# Substitutions in an antibody Fv against a bacterial Smr domain-containing protein

The target is a bacterial Smr domain-containing protein: MKYKLPELDLHGIYHIEVPAKVNKFLEDNQDNLPVLIITGNSNRMITIVKETVKSKGLEMNVKSHYNLGSFVIS

The starting Fv, numbered sequentially along each chain, is: VH: QVQLQESGPGLVKPSQTLSLTCTVSGGSIDYFRISWSWIRQPPGKGLEWIGVIVVLGQTFYSPSLKSRVSISWDTSKNQFSLKLSSVTPADTAVYYCARAYNEGNSAYFDYWGQGTMVTVSS VL: QSALTQPPSVSGTPGQSVTISCAGANNIFKSPDLVSWYQQLPGTAPKLMIYKASKRPSGIPDRFSGSKSGNTASLTISGLQAEDEADYYCASITSSDDSVFGTGTKLTVL

The two are predicted to dock like this:
Amino acid sequence: MKYKLPELDLHGIYHIEVPAKVNKFLEDNQDNLPVLIITGNSNRMITIVKETVKSKGLEMNVKSHYNLGSFVIS
Amino acid sequence: QVQLQESGPGLVKPSQTLSLTCTVSGGSIDYFRISWSWIRQPPGKGLEWIGVIVVLGQTFYSPSLKSRVSISWDTSKNQFSLKLSSVTPADTAVYYCARAYNEGNSAYFDYWGQGTMVTVSS
Amino acid sequence: QSALTQPPSVSGTPGQSVTISCAGANNIFKSPDLVSWYQQLPGTAPKLMIYKASKRPSGIPDRFSGSKSGNTASLTISGLQAEDEADYYCASITSSDDSVFGTGTKLTVL
Repeated sequence: MKYKLPELDLHGIYHIEVPAKVNKFLEDNQDNLPVLIITGNSNRMITIVKETVKSKGLEMNVKSHYNLGSFVIS
Repeated sequence: QVQLQESGPGLVKPSQTLSLTCTVSGGSIDYFRISWSWIRQPPGKGLEWIGVIVVLGQTFYSPSLKSRVSISWDTSKNQFSLKLSSVTPADTAVYYCARAYNEGNSAYFDYWGQGTMVTVSS
Repeated sequence: QSALTQPPSVSGTPGQSVTISCAGANNIFKSPDLVSWYQQLPGTAPKLMIYKASKRPSGIPDRFSGSKSGNTASLTISGLQAEDEADYYCASITSSDDSVFGTGTKLTVL
């Protein structure tokens, strides 16, 4: 059996909006960790998400070494 | 133009830890789209992927070496390093560092160091 | 452990074409689209020749071409030249998300 993680895709989202969207996503799923956040290959986006995840006391790790735009939050 | 250079001892005794450093020049170690790998080649044999360090400092290792290998980086020195513990003569090889470029859910090694020979012998 | 299988050697004469195969066992390839090819001249580091199965980096002659069919990737070298004599490796990603190199092929130019 395979479960799909709850997923937030940030493609096309303005950077200024990202902290609020990530915070709401993590709050809505606080009892359903781990979750997946898709950032794409933007250094700016990854930094914003990392800071937001850290502020919630959670860990952020890439899903695979050959796809650096998808992150598992736990 | 990015250049990679391996450094470290060429001779290591059995049971010791092999320790190598790769110095990156001609560009910063910008780790968000690029990852950094170690690859080895025993004399007269094929290439063997050892592992990689990627964004956020996360590492992935070959299953055959995972219990003995550690890759780390020092971004202030633009370097990444390999440690391979409990070496035997079977670990004798040329060790390469390489840059892996990530594109379209793939990774390929576009820049390589010259390689450094490490002999494991008493 | 599971390697991408290549013929141990191939040979050709100047001006001819040779093809080197790279085949995965069951479930070894994540996708043949992820294959890259490397040339290793004697005593030197490998050099990227082909990426994403068929794309050539800048500076690589178009006589080097890559293709895929089913669970096999191929490197074709046309207009064979003496300086093409080298070892050739494919590389890809396994279904377990590890990078892996092929077994290697020695090309001899007769």

Every structure and every effect on binding described here comes from computation rather than measurement.

## What do heavy-chain L56D and light-chain D97W do together?

The pair is predicted to bind more weakly. In the parent sequence, heavy-chain Leu56 rests against target Lys50, Met60 and Phe71, while light-chain Asp97 hydrogen-bonds to target His65 and Tyr66. The variant cannot be placed reliably, so the cause is uncertain: aspartate brings charge to a largely nonpolar patch, and tryptophan replaces a small hydrogen-bond acceptor with a bulky ring.

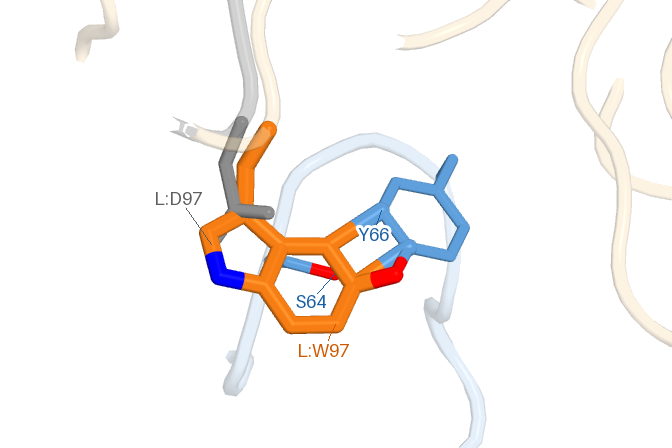
Light-chain D97W is shown near target Ser64 and Tyr66, with the old side chain gray, the new one orange and target residues blue. Here and below, any dashes link polar atoms that lie close in one sampled model; some don't hold up in repeat predictions, and the text doesn't count them.

## How do heavy-chain V54N and L56A fare?

Predicted affinity decreases. Heavy-chain Val54 normally sits among target Val62, His65 and Leu68. Asparagine makes that position polar, while alanine shortens the reach of position 56. Lost hydrophobic contact is a plausible cause, but the variant has no dependable modelled orientation, and neither substitution can be singled out.

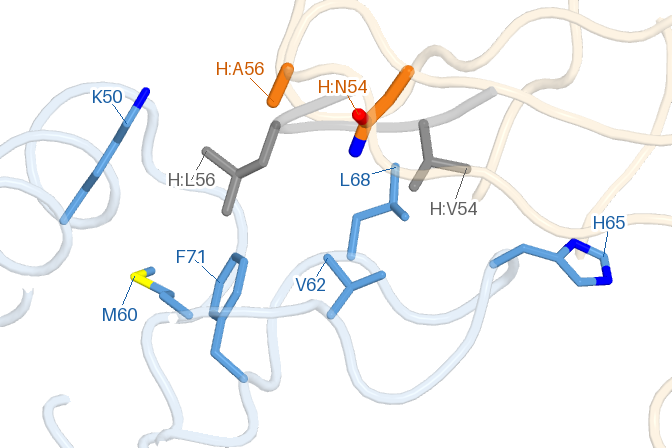
Heavy-chain V54N and L56A are laid onto the parent's pose beside target Lys50, Met60, Val62, His65, Leu68 and Phe71.

## Does heavy-chain D30I change anything?

Predicted binding stays about the same, and the substitution is not kept. Heavy-chain Asp30 only grazes target Asn43, and isoleucine finds no lasting partner. Elsewhere, heavy-chain Phe32 loses contact with target Ile46, and light-chain Lys30 loses its hydrogen bond to target Tyr66, apparently at little cost.

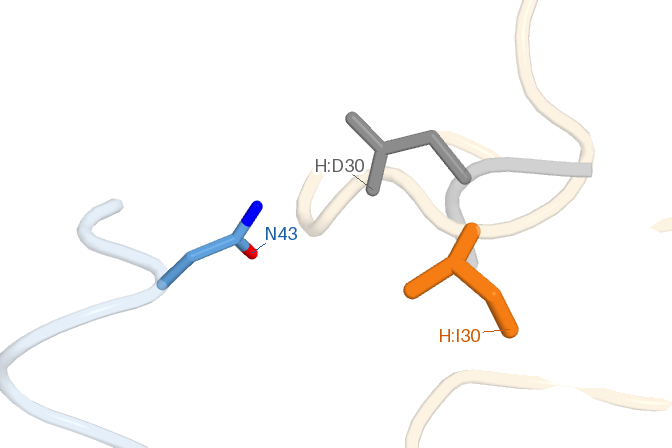
Heavy-chain D30I is shown beside target Asn43.

## What happens with heavy-chain R33I and V52H?

This combination is computed to be unfavorable. In the parent sequence, heavy-chain Arg33 lies against target Asn41, and heavy-chain Val52 against target His65. Isoleucine may suit the polar asparagine poorly, or the new histidine may crowd the target's own. Both ideas are tentative because the variant's position on the target is uncertain.

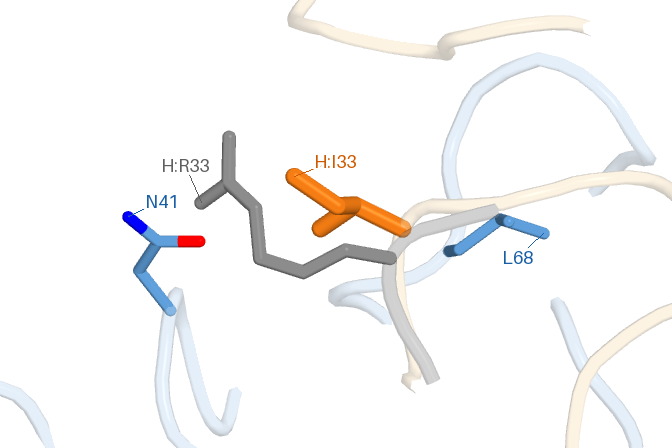
Heavy-chain R33I appears with target Asn41 and Leu68.

## What about heavy-chain R33E with S106T?

Predicted affinity is essentially unchanged, so the parent sequence stays. Heavy-chain Glu33 only brushes target Asn41 and Leu68, giving up arginine's closer contact with Asn41. Heavy-chain Thr106 forms a backbone-to-backbone hydrogen bond with target Tyr66, which serine had merely skimmed. A loss and a gain may cancel, or both may be minor.

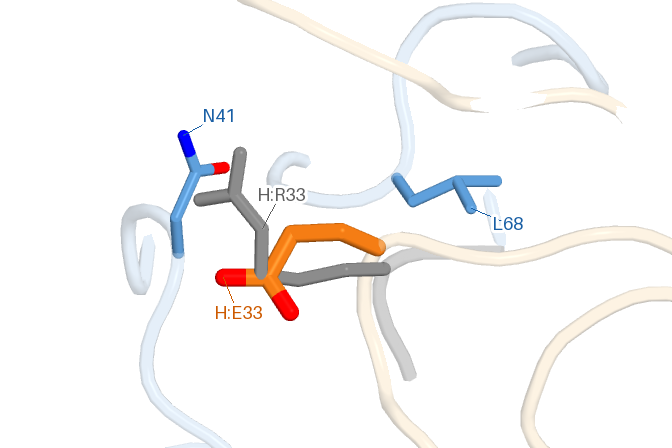
Heavy-chain R33E is drawn next to target Asn41 and Leu68.

## How does heavy-chain S106G compare?

It is computed to be neutral and is not carried forward. Like threonine, glycine turns a glancing contact with target Tyr66 into a hydrogen bond between backbones. That bond evidently needs no side chain, and gaining it brings no clear predicted benefit here.

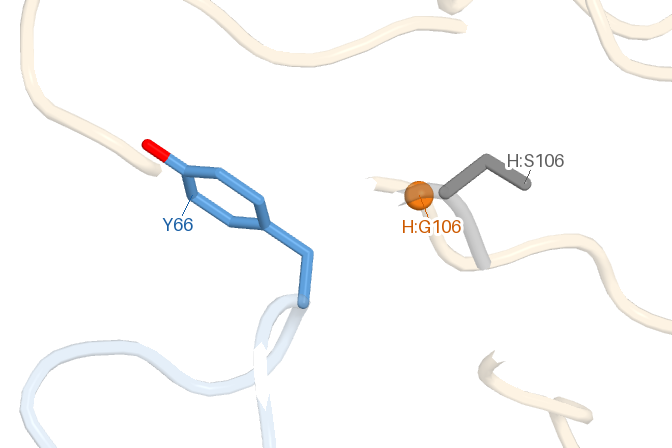
Heavy-chain S106G is shown with target Tyr66.

## What does heavy-chain V55T do?

The variant is predicted to bind about as tightly as the parent sequence, which is retained. Heavy-chain Val55 leans on target Phe71, whereas the similarly sized but polar threonine only brushes target Ile46 and Leu68. The bond from light-chain Lys30 to target Tyr66 disappears again, suggesting that neither lost contact is essential.

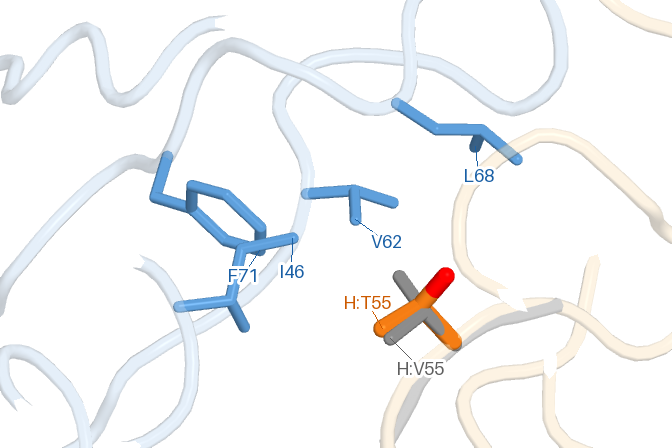
Heavy-chain V55T sits among target Ile46, Val62, Leu68 and Phe71.

## Does heavy-chain Y31W make a difference?

Predicted affinity holds steady, and tyrosine stays. Neither aromatic side chain makes a persistent contact with the target, so the larger ring seems to have nothing to bury itself against.

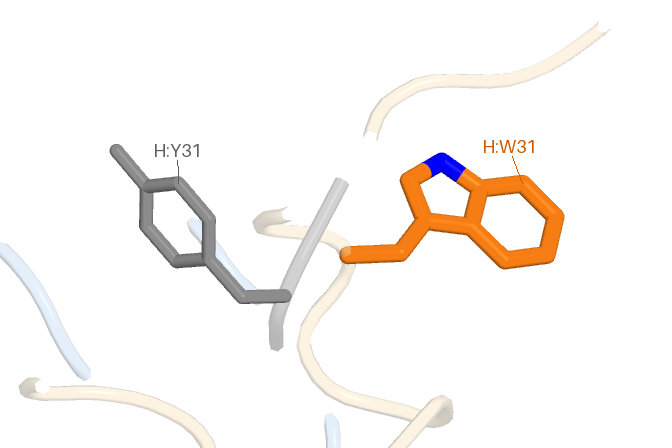
Heavy-chain Y31W is shown with no target residue close enough to draw.

## What follows from heavy-chain F32A and light-chain I93V?

This variant is predicted to bind much more tightly and becomes the parent sequence. Heavy-chain Phe32 lay against target Asn43 and Ile46. Alanine instead contacts target Asn41 and Asn43, and its backbone hydrogen-bonds to Asn43. Removing the ring may let the loop's main chain approach this polar surface.

Light-chain Val93 keeps isoleucine's contact with target Tyr66 using a shorter side chain. Because the substitutions arrive together, this variant cannot divide the credit between them.

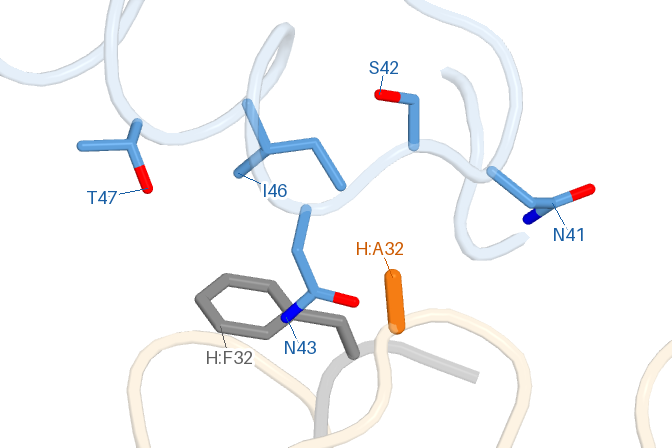
Heavy-chain F32A is shown with target Asn41, Ser42, Asn43, Ile46 and Thr47.

## How does heavy-chain Y31E fare?

Predicted affinity increases, and Glu31 joins the parent sequence. Tyrosine at this position now grazes target Asn43, and glutamate does no more than that. A charged side chain is generally comfortable at the watery rim of an interface, but the contacts do not explain the gain.

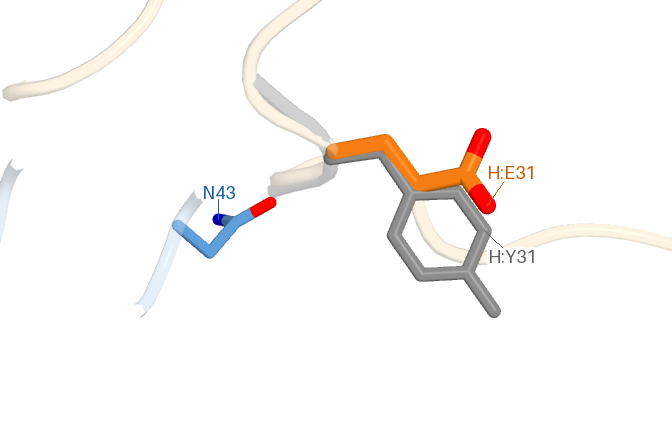
Heavy-chain Y31E appears beside target Asn43.

## What is the effect of heavy-chain A107S?

The substitution is computed to be favorable and is carried forward. Serine lies against target Tyr66 just as alanine did, and the differences appear nearby. Heavy-chain Asn102 gains hydrogen bonds to target Asn41 and the backbone of target Leu68, plus contact with target Asn67, while heavy-chain Ala32 loses contact with Asn41. The added hydroxyl may act indirectly, settling the CDR-H3 loop into a shape that presents Asn102 better.

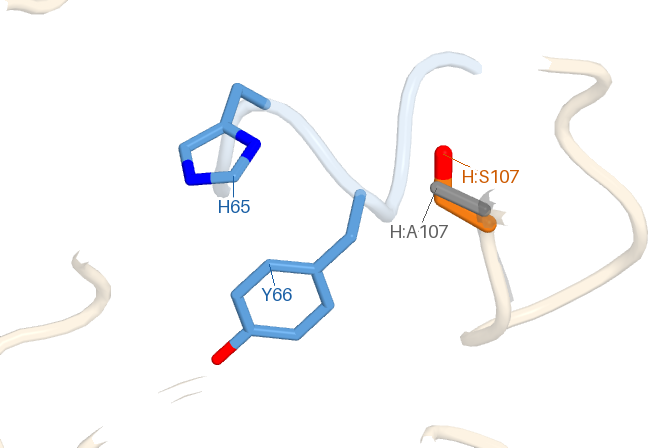
Heavy-chain A107S is drawn with target His65 and Tyr66.

## What happens with heavy-chain L56F and light-chain L34R?

Together they are predicted to bind more weakly. Heavy-chain Phe56 keeps leucine's contacts with target Lys50, Met60 and Phe71 and adds Ile46. Light-chain Arg34, like the leucine it replaces, rests against target Tyr66. Meanwhile, heavy-chain Asn105 shifts its packing from target Tyr66 to Asn67.

Reaching more of the target need not mean fitting it better. The rigid ring or the new charge could be responsible, but neither is tested alone.

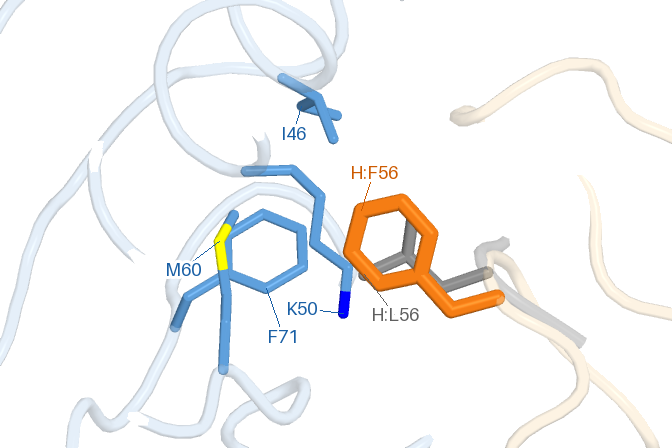
Heavy-chain L56F is shown among target Ile46, Lys50, Met60 and Phe71.

## What does the light-chain reversion V93I show?

Predicted affinity decreases, so valine stays. Both side chains contact target Tyr66, but with isoleucine the backbone hydrogen bond that heavy-chain Ser106 now makes to that tyrosine is lost, although heavy-chain Ala32 regains target Asn41. The extra carbon may disturb how the tyrosine sits between the chains. This isolates a predicted benefit of light-chain Val93 in the current parent sequence, while leaving the contribution of heavy-chain F32A unknown.

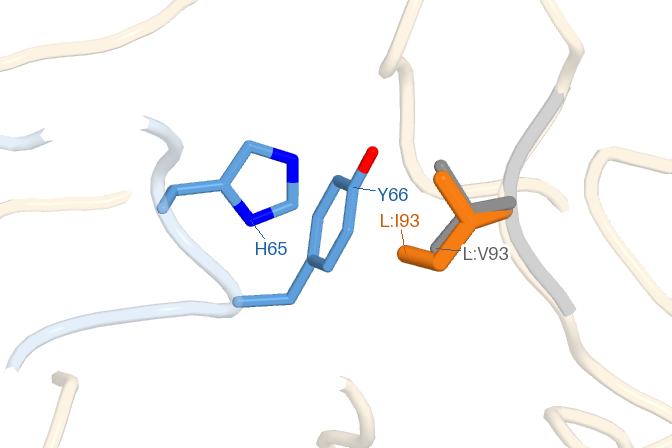
Light-chain V93I appears next to target His65 and Tyr66.

## How does heavy-chain V54T compare?

It is computed to be unfavorable. Threonine keeps valine's contacts with target His65 and Leu68 but loses Val62. Heavy-chain Gln58 gains interactions with target Asn61 and Val62, while heavy-chain Asn102 loses target Asn67. Since threonine is close to valine in shape, polarity is the likely problem, which also fits the earlier variant containing V54N.

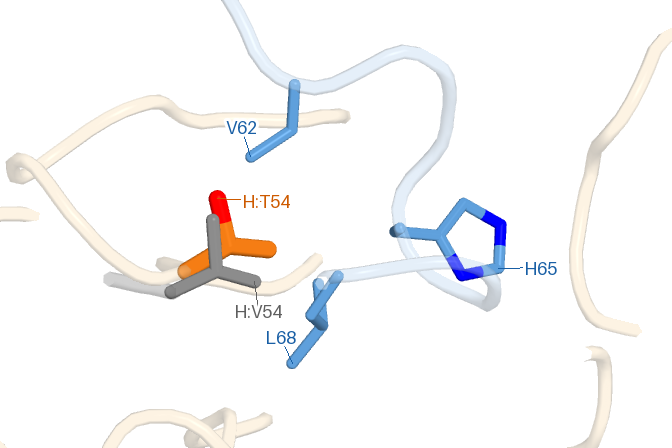
Heavy-chain V54T is shown with target Val62, His65 and Leu68.

## What does heavy-chain S106I do?

The variant is predicted to bind more weakly. Isoleucine loses serine's backbone hydrogen bond with target Tyr66 and only skims that residue. Heavy-chain Asn102 also loses its hydrogen bonds to target Asn41 and the Tyr66 backbone. Glycine and the branched threonine were tolerated in the starting sequence, so branching alone is an unlikely cause. Isoleucine's greater nonpolar bulk may distort the loop as it is now arranged.

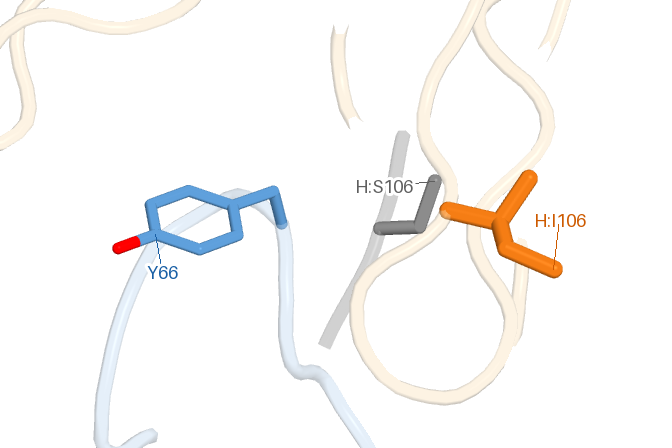
Heavy-chain S106I is drawn beside target Tyr66.

## Do heavy-chain V55I and N105D change anything?

Predicted affinity is about the same, and neither is kept. Heavy-chain Ile55 preserves valine's contact with target Phe71. Heavy-chain Asp105 retains asparagine's hydrogen bond to target Asn67 and now rests against that residue instead of Tyr66. These look like roughly even exchanges.

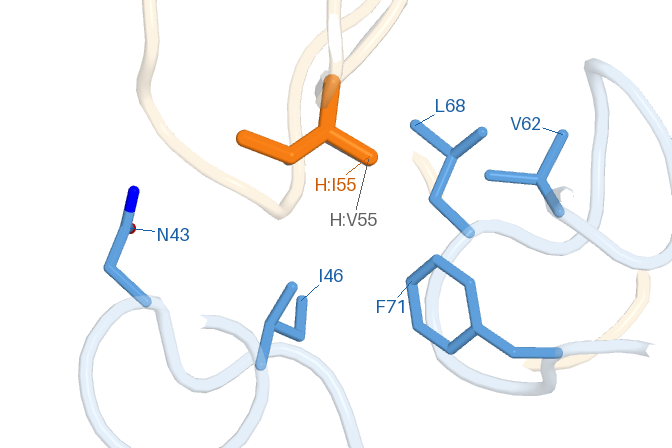
Heavy-chain V55I is shown with target Asn43, Ile46, Val62, Leu68 and Phe71.

## What about heavy-chain I34V with V55I?

The pair is computed to be neutral, leaving the parent sequence in place. Heavy-chain position 34 only brushes target Leu68 with either side chain. Heavy-chain Ile55 reaches target Ile46 as well as Phe71, and heavy-chain Ala32 regains target Asn41, without any evident net benefit.

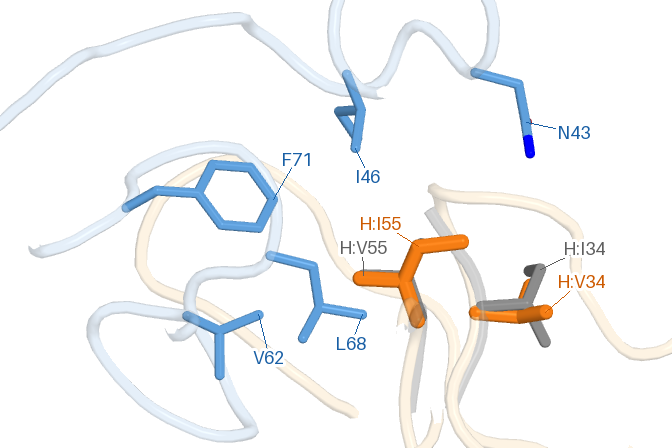
Heavy-chain V55I and I34V appear with target Asn43, Ile46, Val62, Leu68 and Phe71.

## The design with heavy-chain Y31E, F32A and A107S and light-chain I93V

The best design overall carries these four substitutions and is predicted to bind much more tightly than the start, with a confidently modelled interface.

Its sequence is: VH: QVQLQESGPGLVKPSQTLSLTCTVSGGSIDEARISWSWIRQPPGKGLEWIGVIVVLGQTFYSPSLKSRVSISWDTSKNQFSLKLSSVTPADTAVYYCARAYNEGNSSYFDYWGQGTMVTVSS VL: QSALTQPPSVSGTPGQSVTISCAGANNIFKSPDLVSWYQQLPGTAPKLMIYKASKRPSGIPDRFSGSKSGNTASLTISGLQAEDEADYYCASVTSSDDSVFGTGTKLTVL

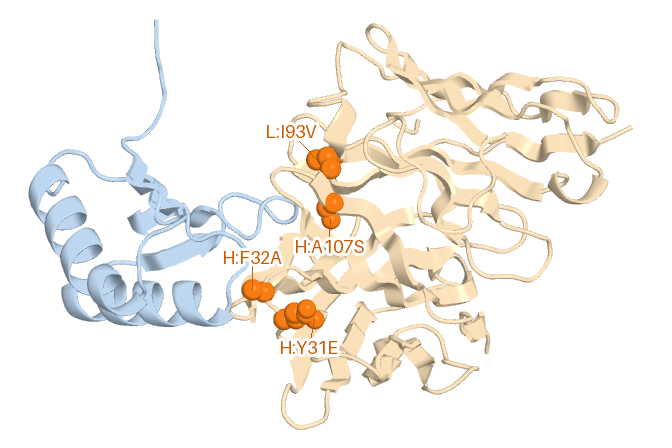
The whole final complex is shown with the target pale blue, the binder pale orange and the side chains that differ from the start as orange spheres.

## What this target wants from a binder

The predictions favor a close fit around the target loop from His65 to Leu68, especially Tyr66. Light-chain Leu34, Val93 and Asp97 and heavy-chain Asn105 and Ser107 surround that tyrosine, while light-chain Asp97 and heavy-chain Asn102 and Ser106 hydrogen-bond to the loop. Small differences matter here: valine is preferred to isoleucine at light-chain 93, serine to alanine at heavy-chain 107, and a small residue to isoleucine at heavy-chain 106.

They also favor medium-sized aliphatic side chains against target Met60, Val62, Leu68 and Phe71, supplied by heavy-chain Val54 and Leu56. Polarity at position 54 is best avoided. Every variant replacing Leu56 is predicted to bind more weakly, though each carries a second substitution. Heavy-chain position 55 is more forgiving.

Near target Asn41 and Asn43, the favored design has a small heavy-chain Ala32 that bonds through its backbone, with glutamate beside it at position 31. Across the interface, added bulk brings no predicted gain, and the predictions favor compact side chains that preserve the hydrophobic contacts and leave room for backbone hydrogen bonds.